Researcher: The target is a molecular chaperone from Eubacteriales: MCQGENIMEDNRREEKEALKVLTEYSPKLLKSMRNVMEELHGNRQPDTDEYLLSIIKGMNWEIQVLNGTMDYLNEIEQLIDKQAANALFVNFSKIYQKKDDEKLAEVFEKDMIPFFEKLEEVAKVKMN

The starting minibinder is: PMTAEERFRARLKELGFDDDEELERRRRIQRRIVAKARRDAGSSVEDDEEAARILRPKPKTPEEAIVRLLLFNLYFNPEQLREYEEAVAELQ

Modelled complex:
């Protein structure tokens, strides 16, 4: 009993720490998403593609935190719908491959930014 | 005028990739959380036919791997996850 409870308490502490770091990072990621969205909307710069890849690395980090904390985030009520998130990222991947800047900007505006804003909101509640 | 290198470095600073201590803290959390998720994973990408179609071919470039990793992380397939993470690391 004591060892099992200690492992569970250690896991919960690690989950809360990860969520706290996510909330500290999320403003930077969201600002960068808005910036690249504007660039994709007809203000493309020579380094826009490299910037986009860097933003996706930040998105991947947050999604990895979400994956590692999803059971905790959803333990009382479903705050993040895993299947809905999968559908968003399937669509993002399809649009990204088309190399259509305007459609990709729209996906950031309508799907990605709202999803990561929601994730930040949930993380702020559950990191305590 | 700002050089390309200076412009990109300013973007990395804004995105939070310029501070080695903060970046390493995020990397330590990532390693811990991914290792736990891999041990606990039980879902399969094959449960979603459209996701499986996107993920089944191996990525041809590290760029392609990065984009697929967004989708892949939610399915927790350990073997594919490692392959995509290795491809992503080659871009850093």
């Amino acid at each position: 009993m004591c060892q099992g409870e200690n492992i569970m308490e250690d896991n919960r502490r690690e989950e809360k720490e990860a969520l706290k770091v996510l909330t500290e990072y999320s403003p930077k990621l969201l600002k960068s998403m808005r910036n690249v969205m504007e660039e994709l909307h007809g203000n493309r710069q020579p380094d826009t593609d490299e910037y986009l890849l860097s933003i996706i690395k930040g998105m991947n980090w947050e999604i990895q935190v979400l994956n590692g904390t999803m059971d905790y985030l959803n333990e009382i009520e479903q705050l993040i719908d895993k299947q809905a998130a999968n559908a968003l990222f399937v669509n993002f991947s399809k649009i990204y491959q088309k190399k259509d800047d305007e459609k990709l900007a729209e996906v950031f505006e309508k799907d990605m930014i709202p999803f990561f804003e929601k994730l930040e909101e949930v993380a702020k509640v559950k990191m305590n | 005028p700002m050089t390309a290198e200076e412009r990109f470095r300013a973007r990395l600073k804004e995105l939070g990739f310029d501070d080695d201590e903060e970046l390493e803290r995020r990397r330590r959390i990532q390693r811990r959380i991914v290792a736990k998720a891999r041990r606990d994973a039980g879902s399969s990408v094959e449960d979603d036919e459209e996701a499986a179609r996107i993920l089944r071919p191996k990525p041809k470039t590290p760029e392609e791997a990065i984009v697929r990793l967004l989708l892949f992380n939610l399915y927790f397939n350990p073997e594919q996850l490692r392959e995509y993470e290795e491809a992503v690391a080659e871009l850093q």

Where do they meet?

Modeller: On a largely helical surface. Binder helix 1 pairs arginines with target Glu39 and Asp47, helix 2 crosses target Trp61, and helix 4 rests against target Phe89 and Phe92. All structures and binding changes here are computed predictions, not laboratory measurements. Each mutant is built on and compared with the reference, the best design so far.

Researcher: What about binder arginine 26 to glutamine and glutamate 63 to threonine?

Modeller: That mutant is far less likely to bind, by the model. The shorter Gln26 keeps target Trp61 but loses Tyr25, while position 63 moves from target Leu53 to Tyr96 and Gln97. Either mutation could be responsible.

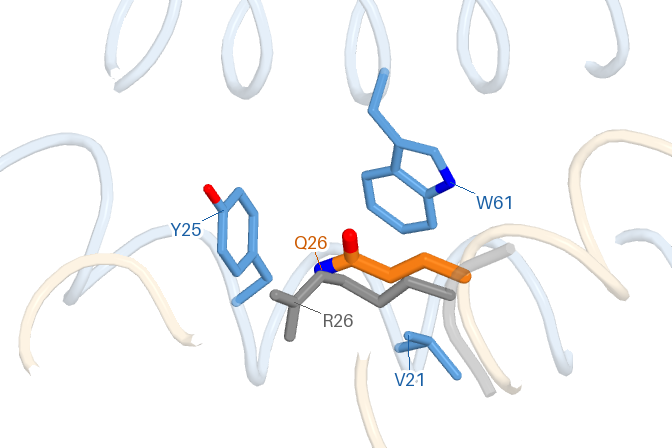
Arginine 26 to glutamine near target Val21, Tyr25 and Trp61, with the old side chain gray, the new orange and the target blue. Throughout, dashed lines are the polar contacts of just the one model drawn; only those that persist from model to model count as bonds in the text.

Researcher: Leucine 15 to glutamine, isoleucine 33 to leucine and leucine 74 to threonine?

Modeller: Binding is predicted to be less likely. Gln15 loses target Tyr25, Leu29 and Ile55, suggesting that an amide suits this hydrophobic patch poorly. Leu33 keeps the same partners, and Thr74 gains target Asn86.

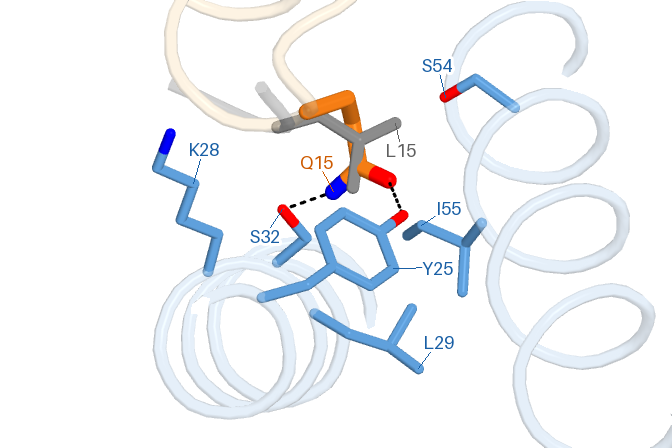
Leucine 15 to glutamine near target Tyr25, Leu29 and Ile55.

Researcher: Isoleucine 66 to glutamate and phenylalanine 76 to tyrosine?

Modeller: The modelled chance of binding is about unchanged. Glu66 gives up target Ile56 but meets Leu53 and hydrogen-bonds to Asn60, perhaps an even trade. In a binder loop, Tyr76 only grazes target Asn67, where phenylalanine sits closer.

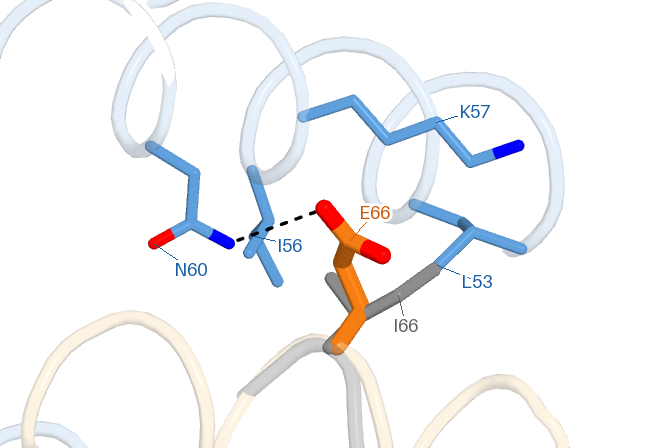
Isoleucine 66 to glutamate near target Leu53, Ile56, Lys57 and Asn60.

Researcher: Valine 34 to alanine and asparagine 77 to glycine?

Modeller: About as likely to bind, by the model. Val34 only brushes target Gln64 and Asn77 has no steady partner, so there is probably little to lose.

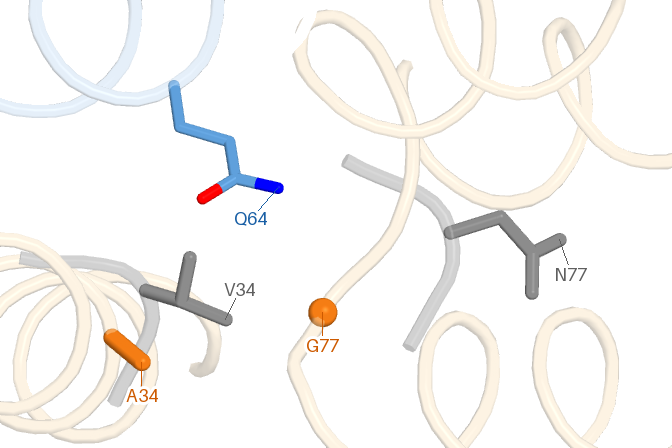
Valine 34 to alanine and asparagine 77 to glycine, with target Gln64.

Researcher: Isoleucine 29 to leucine and valine 34 to leucine?

Modeller: The model finds this mutant more likely to bind, and it becomes the reference. On helix 2, the longer Leu34 reaches target Gln64 and Asn67, while Leu29 keeps target Ala18 and Val21 but leaves Trp61. Leucine also favors helices more than the beta-branched residues it replaces, so both mutations may contribute.

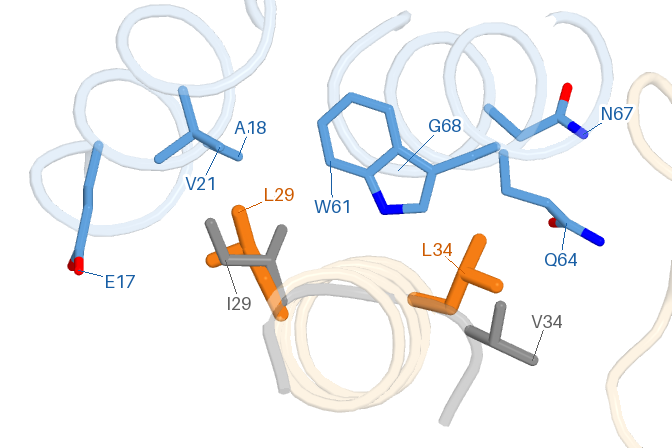
Isoleucine 29 and valine 34 to leucine near target Ala18, Val21, Gln64 and Asn67.

Researcher: Arginine 32 to glycine, leucine 34 to phenylalanine and alanine 37 to methionine?

Modeller: Binding becomes far less likely in the prediction. Met37 gains target Asn67, but Phe34 loses it, and binder Ile33 leaves target Glu14, Glu15 and Gly68. Glycine may loosen helix 2, or the bulkier side chains may displace it.

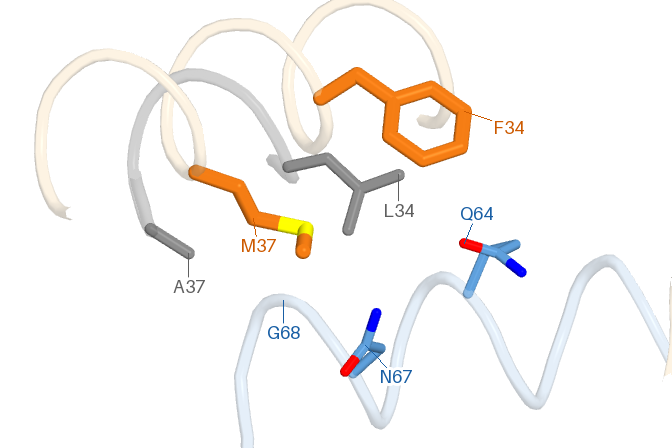
Leucine 34 to phenylalanine and alanine 37 to methionine near target Gln64, Asn67 and Gly68.

Researcher: Phenylalanine 8 to methionine, glutamate 63 to aspartate and valine 67 to leucine?

Modeller: The predicted likelihood of binding holds level. Met8 covers target Asp47, Glu50 and Tyr51 as the ring does. Asp63 stays on target Tyr96, while Leu67 keeps only target Ser93.

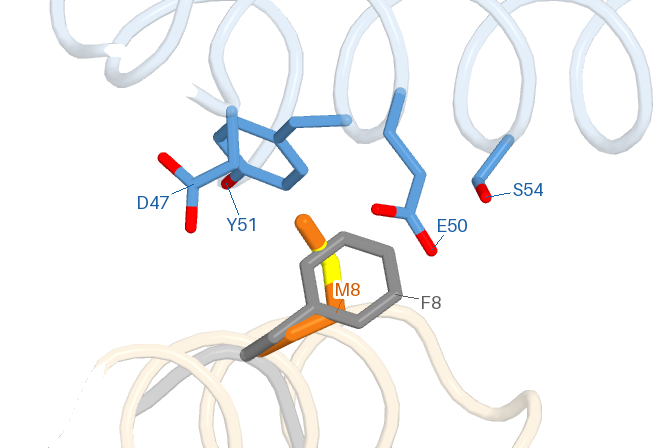
Phenylalanine 8 to methionine near target Asp47, Glu50 and Tyr51.

Researcher: Phenylalanine 8 to methionine and valine 67 to leucine, now with alanine 65 to glycine?

Modeller: About as likely to bind as the reference, by the model. Met8 keeps the same partners, Leu67 retains target Tyr96 instead of Ser93, and position 65 has no steady target contact either way.

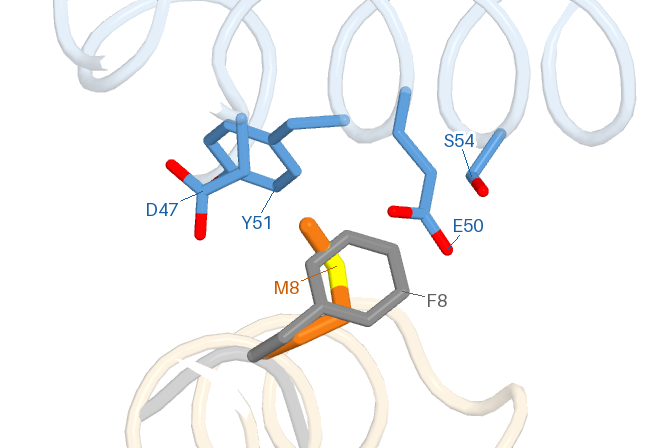
Phenylalanine 8 to methionine beside target Asp47, Glu50, Tyr51 and Ser54.

Researcher: Leucine 15 to asparagine, glutamate 22 to leucine and arginine 26 to leucine?

Modeller: The model makes binding far less likely. Asn15 loses all steady target contact, Leu26 exchanges target Tyr25 for Val21, and Leu22 only skims that valine. This echoes the earlier losses at binder positions 15 and 26, without separating their effects.

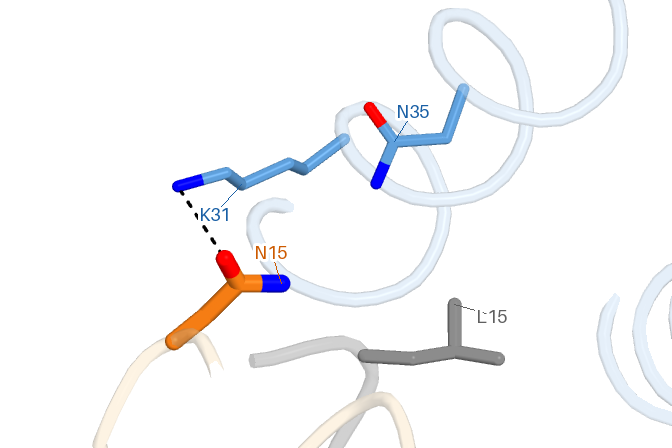
Leucine 15 to asparagine near target Lys31 and Asn35, with the old binder laid onto the new pose.

Researcher: Glutamate 22 to tyrosine, leucine 29 to valine and asparagine 73 to threonine?

Modeller: Far less likely to bind, by the model, which cannot place this mutant reliably. In the reference, Asn73 hydrogen-bonds to target Asn60 and Gln64. Threonine may not reproduce that, but the new contacts are unknown.

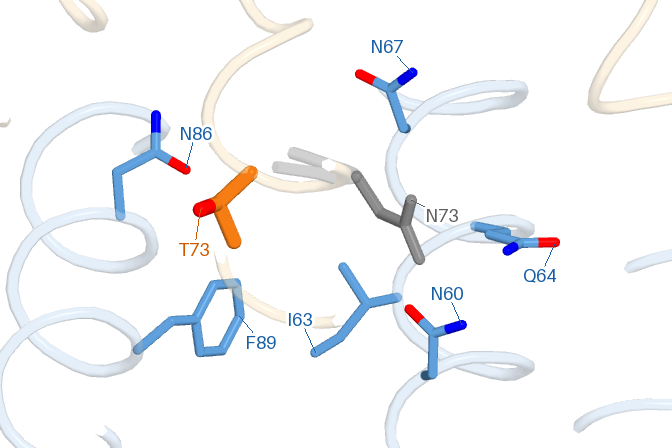
Asparagine 73 to threonine, with target Asn60, Gln64 and Asn67.

Researcher: Arginine 32 to histidine, isoleucine 33 to leucine and glutamate 63 to alanine?

Modeller: This comes out far less likely to bind in the model. His32 hydrogen-bonds to target Glu14, but Leu33 loses target Glu14, Glu15, Ala18 and Thr69 while gaining Val65. Ala63 scarcely reaches target Tyr96. Isoleucine's shape may matter at 33, though it isn't tested alone.

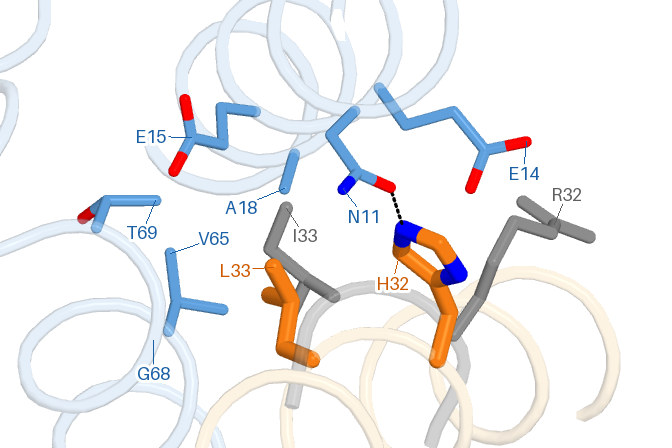
Isoleucine 33 to leucine and arginine 32 to histidine near target Glu14, Val65 and Gly68.

Researcher: Arginine 11 to leucine, glycine 16 to asparagine and phenylalanine 17 to histidine?

Modeller: Binding is predicted to be far less likely, with no dependable placement. Leucine cannot form Arg11's salt bridges to target Glu39 and Asp47, a plausible cost. The other mutations might disturb the binder loop lying against target Ser54, Lys57 and Gly58.

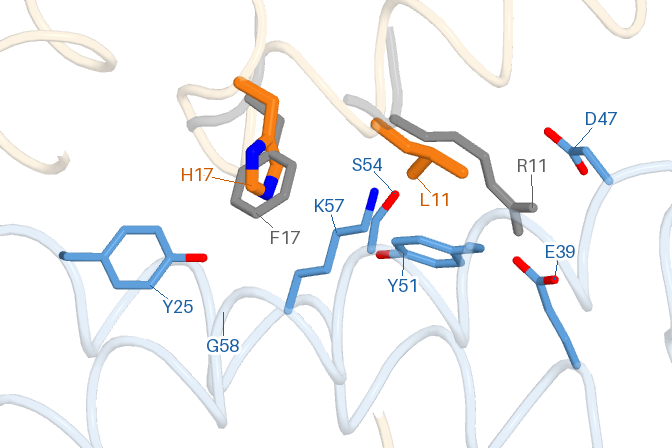
Arginine 11 to leucine and phenylalanine 17 to histidine, with target Glu39, Asp47 and Lys57.

Researcher: Leucine 29 to glutamine, glutamate 63 to aspartate and leucine 69 to lysine?

Modeller: By the model, this mutant is far less likely to bind. Gln29 hydrogen-bonds to the backbone of target Ala18, Asp63 pairs with target Lys99, and Lys69 finds no steady partner. Binder Ile33 loses target Glu14 and Glu15. Placing an amide against nonpolar target Ala18 and Val21 may cost more than the new bonds return.

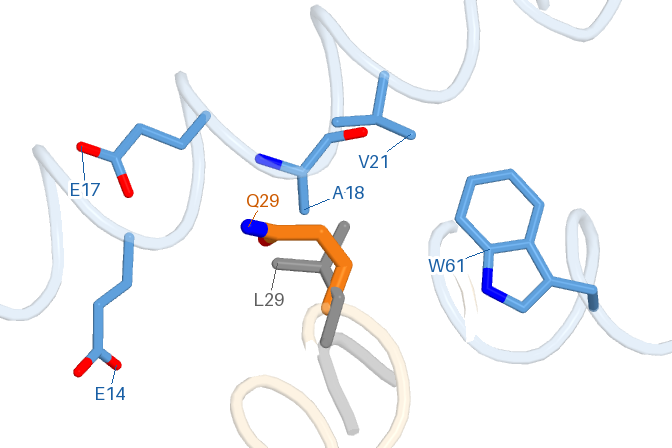
Leucine 29 to glutamine near target Glu17, Ala18 and Val21.

Researcher: Phenylalanine 8 to methionine, alanine 37 to arginine and valine 67 to leucine?

Modeller: More likely to bind, by the model, so all three enter the reference. Arg37 keeps alanine's contact with target Gly68, hydrogen-bonds to Asn67 and forms a salt bridge with Asp71, despite target Lys82 nearby. Met8 keeps its partners and Leu67 touches target Tyr96. Those two appear in the earlier neutral mutants, which points to Arg37 without strictly isolating it.

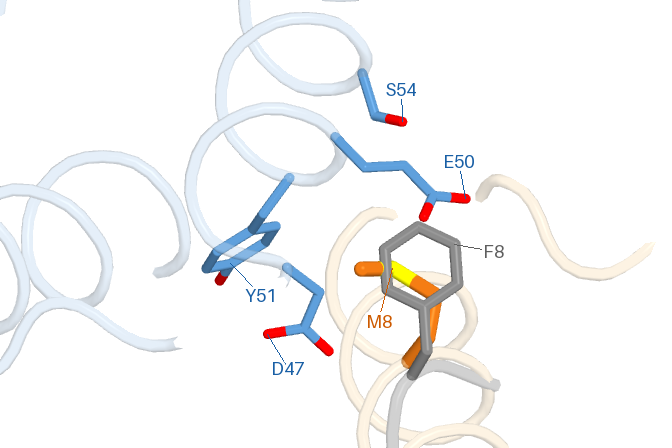
Phenylalanine 8 to methionine against target Asp47, Glu50 and Tyr51.

Researcher: Phenylalanine 17 to methionine, glutamine 30 to alanine and isoleucine 66 to tyrosine?

Modeller: The model rates binding more likely, making this the reference. Yet Met17 keeps only target Lys57, Ala30 loses target Trp61 and the hydrogen bond to Gln64, and Tyr66 loses target Ile56. Elsewhere, binder Arg32 gains a salt bridge to target Glu14 and binder Leu34 regains target Gln64. The contacts don't clearly explain the improvement.

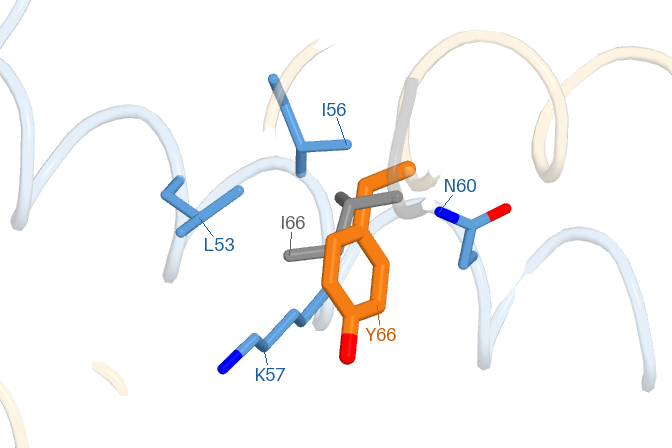
Isoleucine 66 to tyrosine near target Leu53, Ile56, Lys57 and Asn60.

Researcher: Serine 44 to asparagine and aspartate 48 to asparagine?

Modeller: That mutant is predicted to be far less likely to bind. Neither position steadily touches the target before or after, and the small shifts elsewhere leave the drop unexplained.

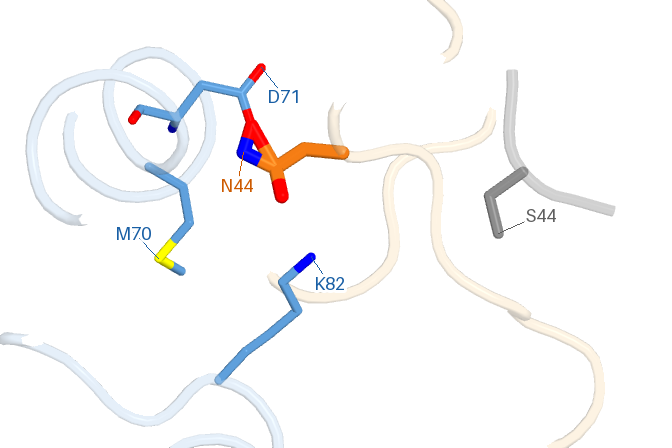
Serine 44 to asparagine, with target Met70, Asp71 and Lys82 and the old binder laid onto the new pose.

Researcher: Which design is best overall?

Modeller: The one carrying Met8, Met17, Leu29, Ala30, Leu34, Arg37, Tyr66 and Leu67, far more likely to bind than the start, by the model: PMTAEERMRARLKELGMDDDEELERRRRLARRILAKRRRDAGSSVEDDEEAARILRPKPKTPEEAYLRLLLFNLYFNPEQLREYEEAVAELQ

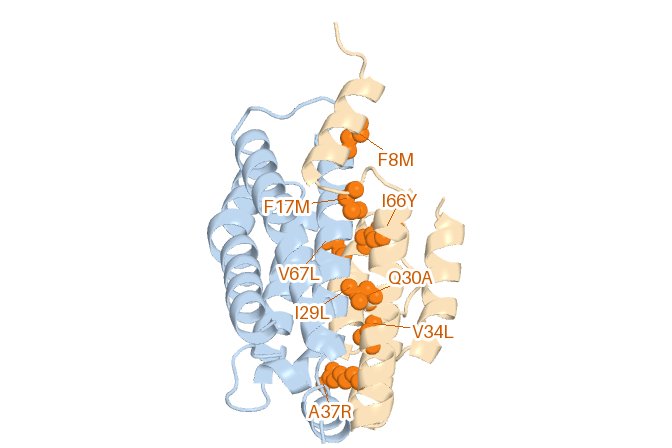
The final complex, target pale blue and binder pale orange, with changed side chains as orange spheres.

Researcher: What does this target want from a binder?

Modeller: The predictions favor hydrophobic packing flanked by positive charge. That means arginine at binder position 11 for target Glu39 and Asp47, at 37 for target Asp71, and at 26 across target Tyr25 and Trp61. They favor aliphatic side chains at binder positions 15, 29, 33 and 34. On helix 4, leucines 67, 70, 71 and 74 cover the patch around target Phe89 and Phe92, while binder Asn73 hydrogen-bonds to target Asn60. Binder positions 8 and 66 tolerate some variety.

They disfavor mutants with polar residues at 15 or 29, leucine at 33, or replacements for Arg11, Arg26 or Asn73, as well as the paired asparagines at 44 and 48. Since the mutations come in groups, each single-position preference remains an inference.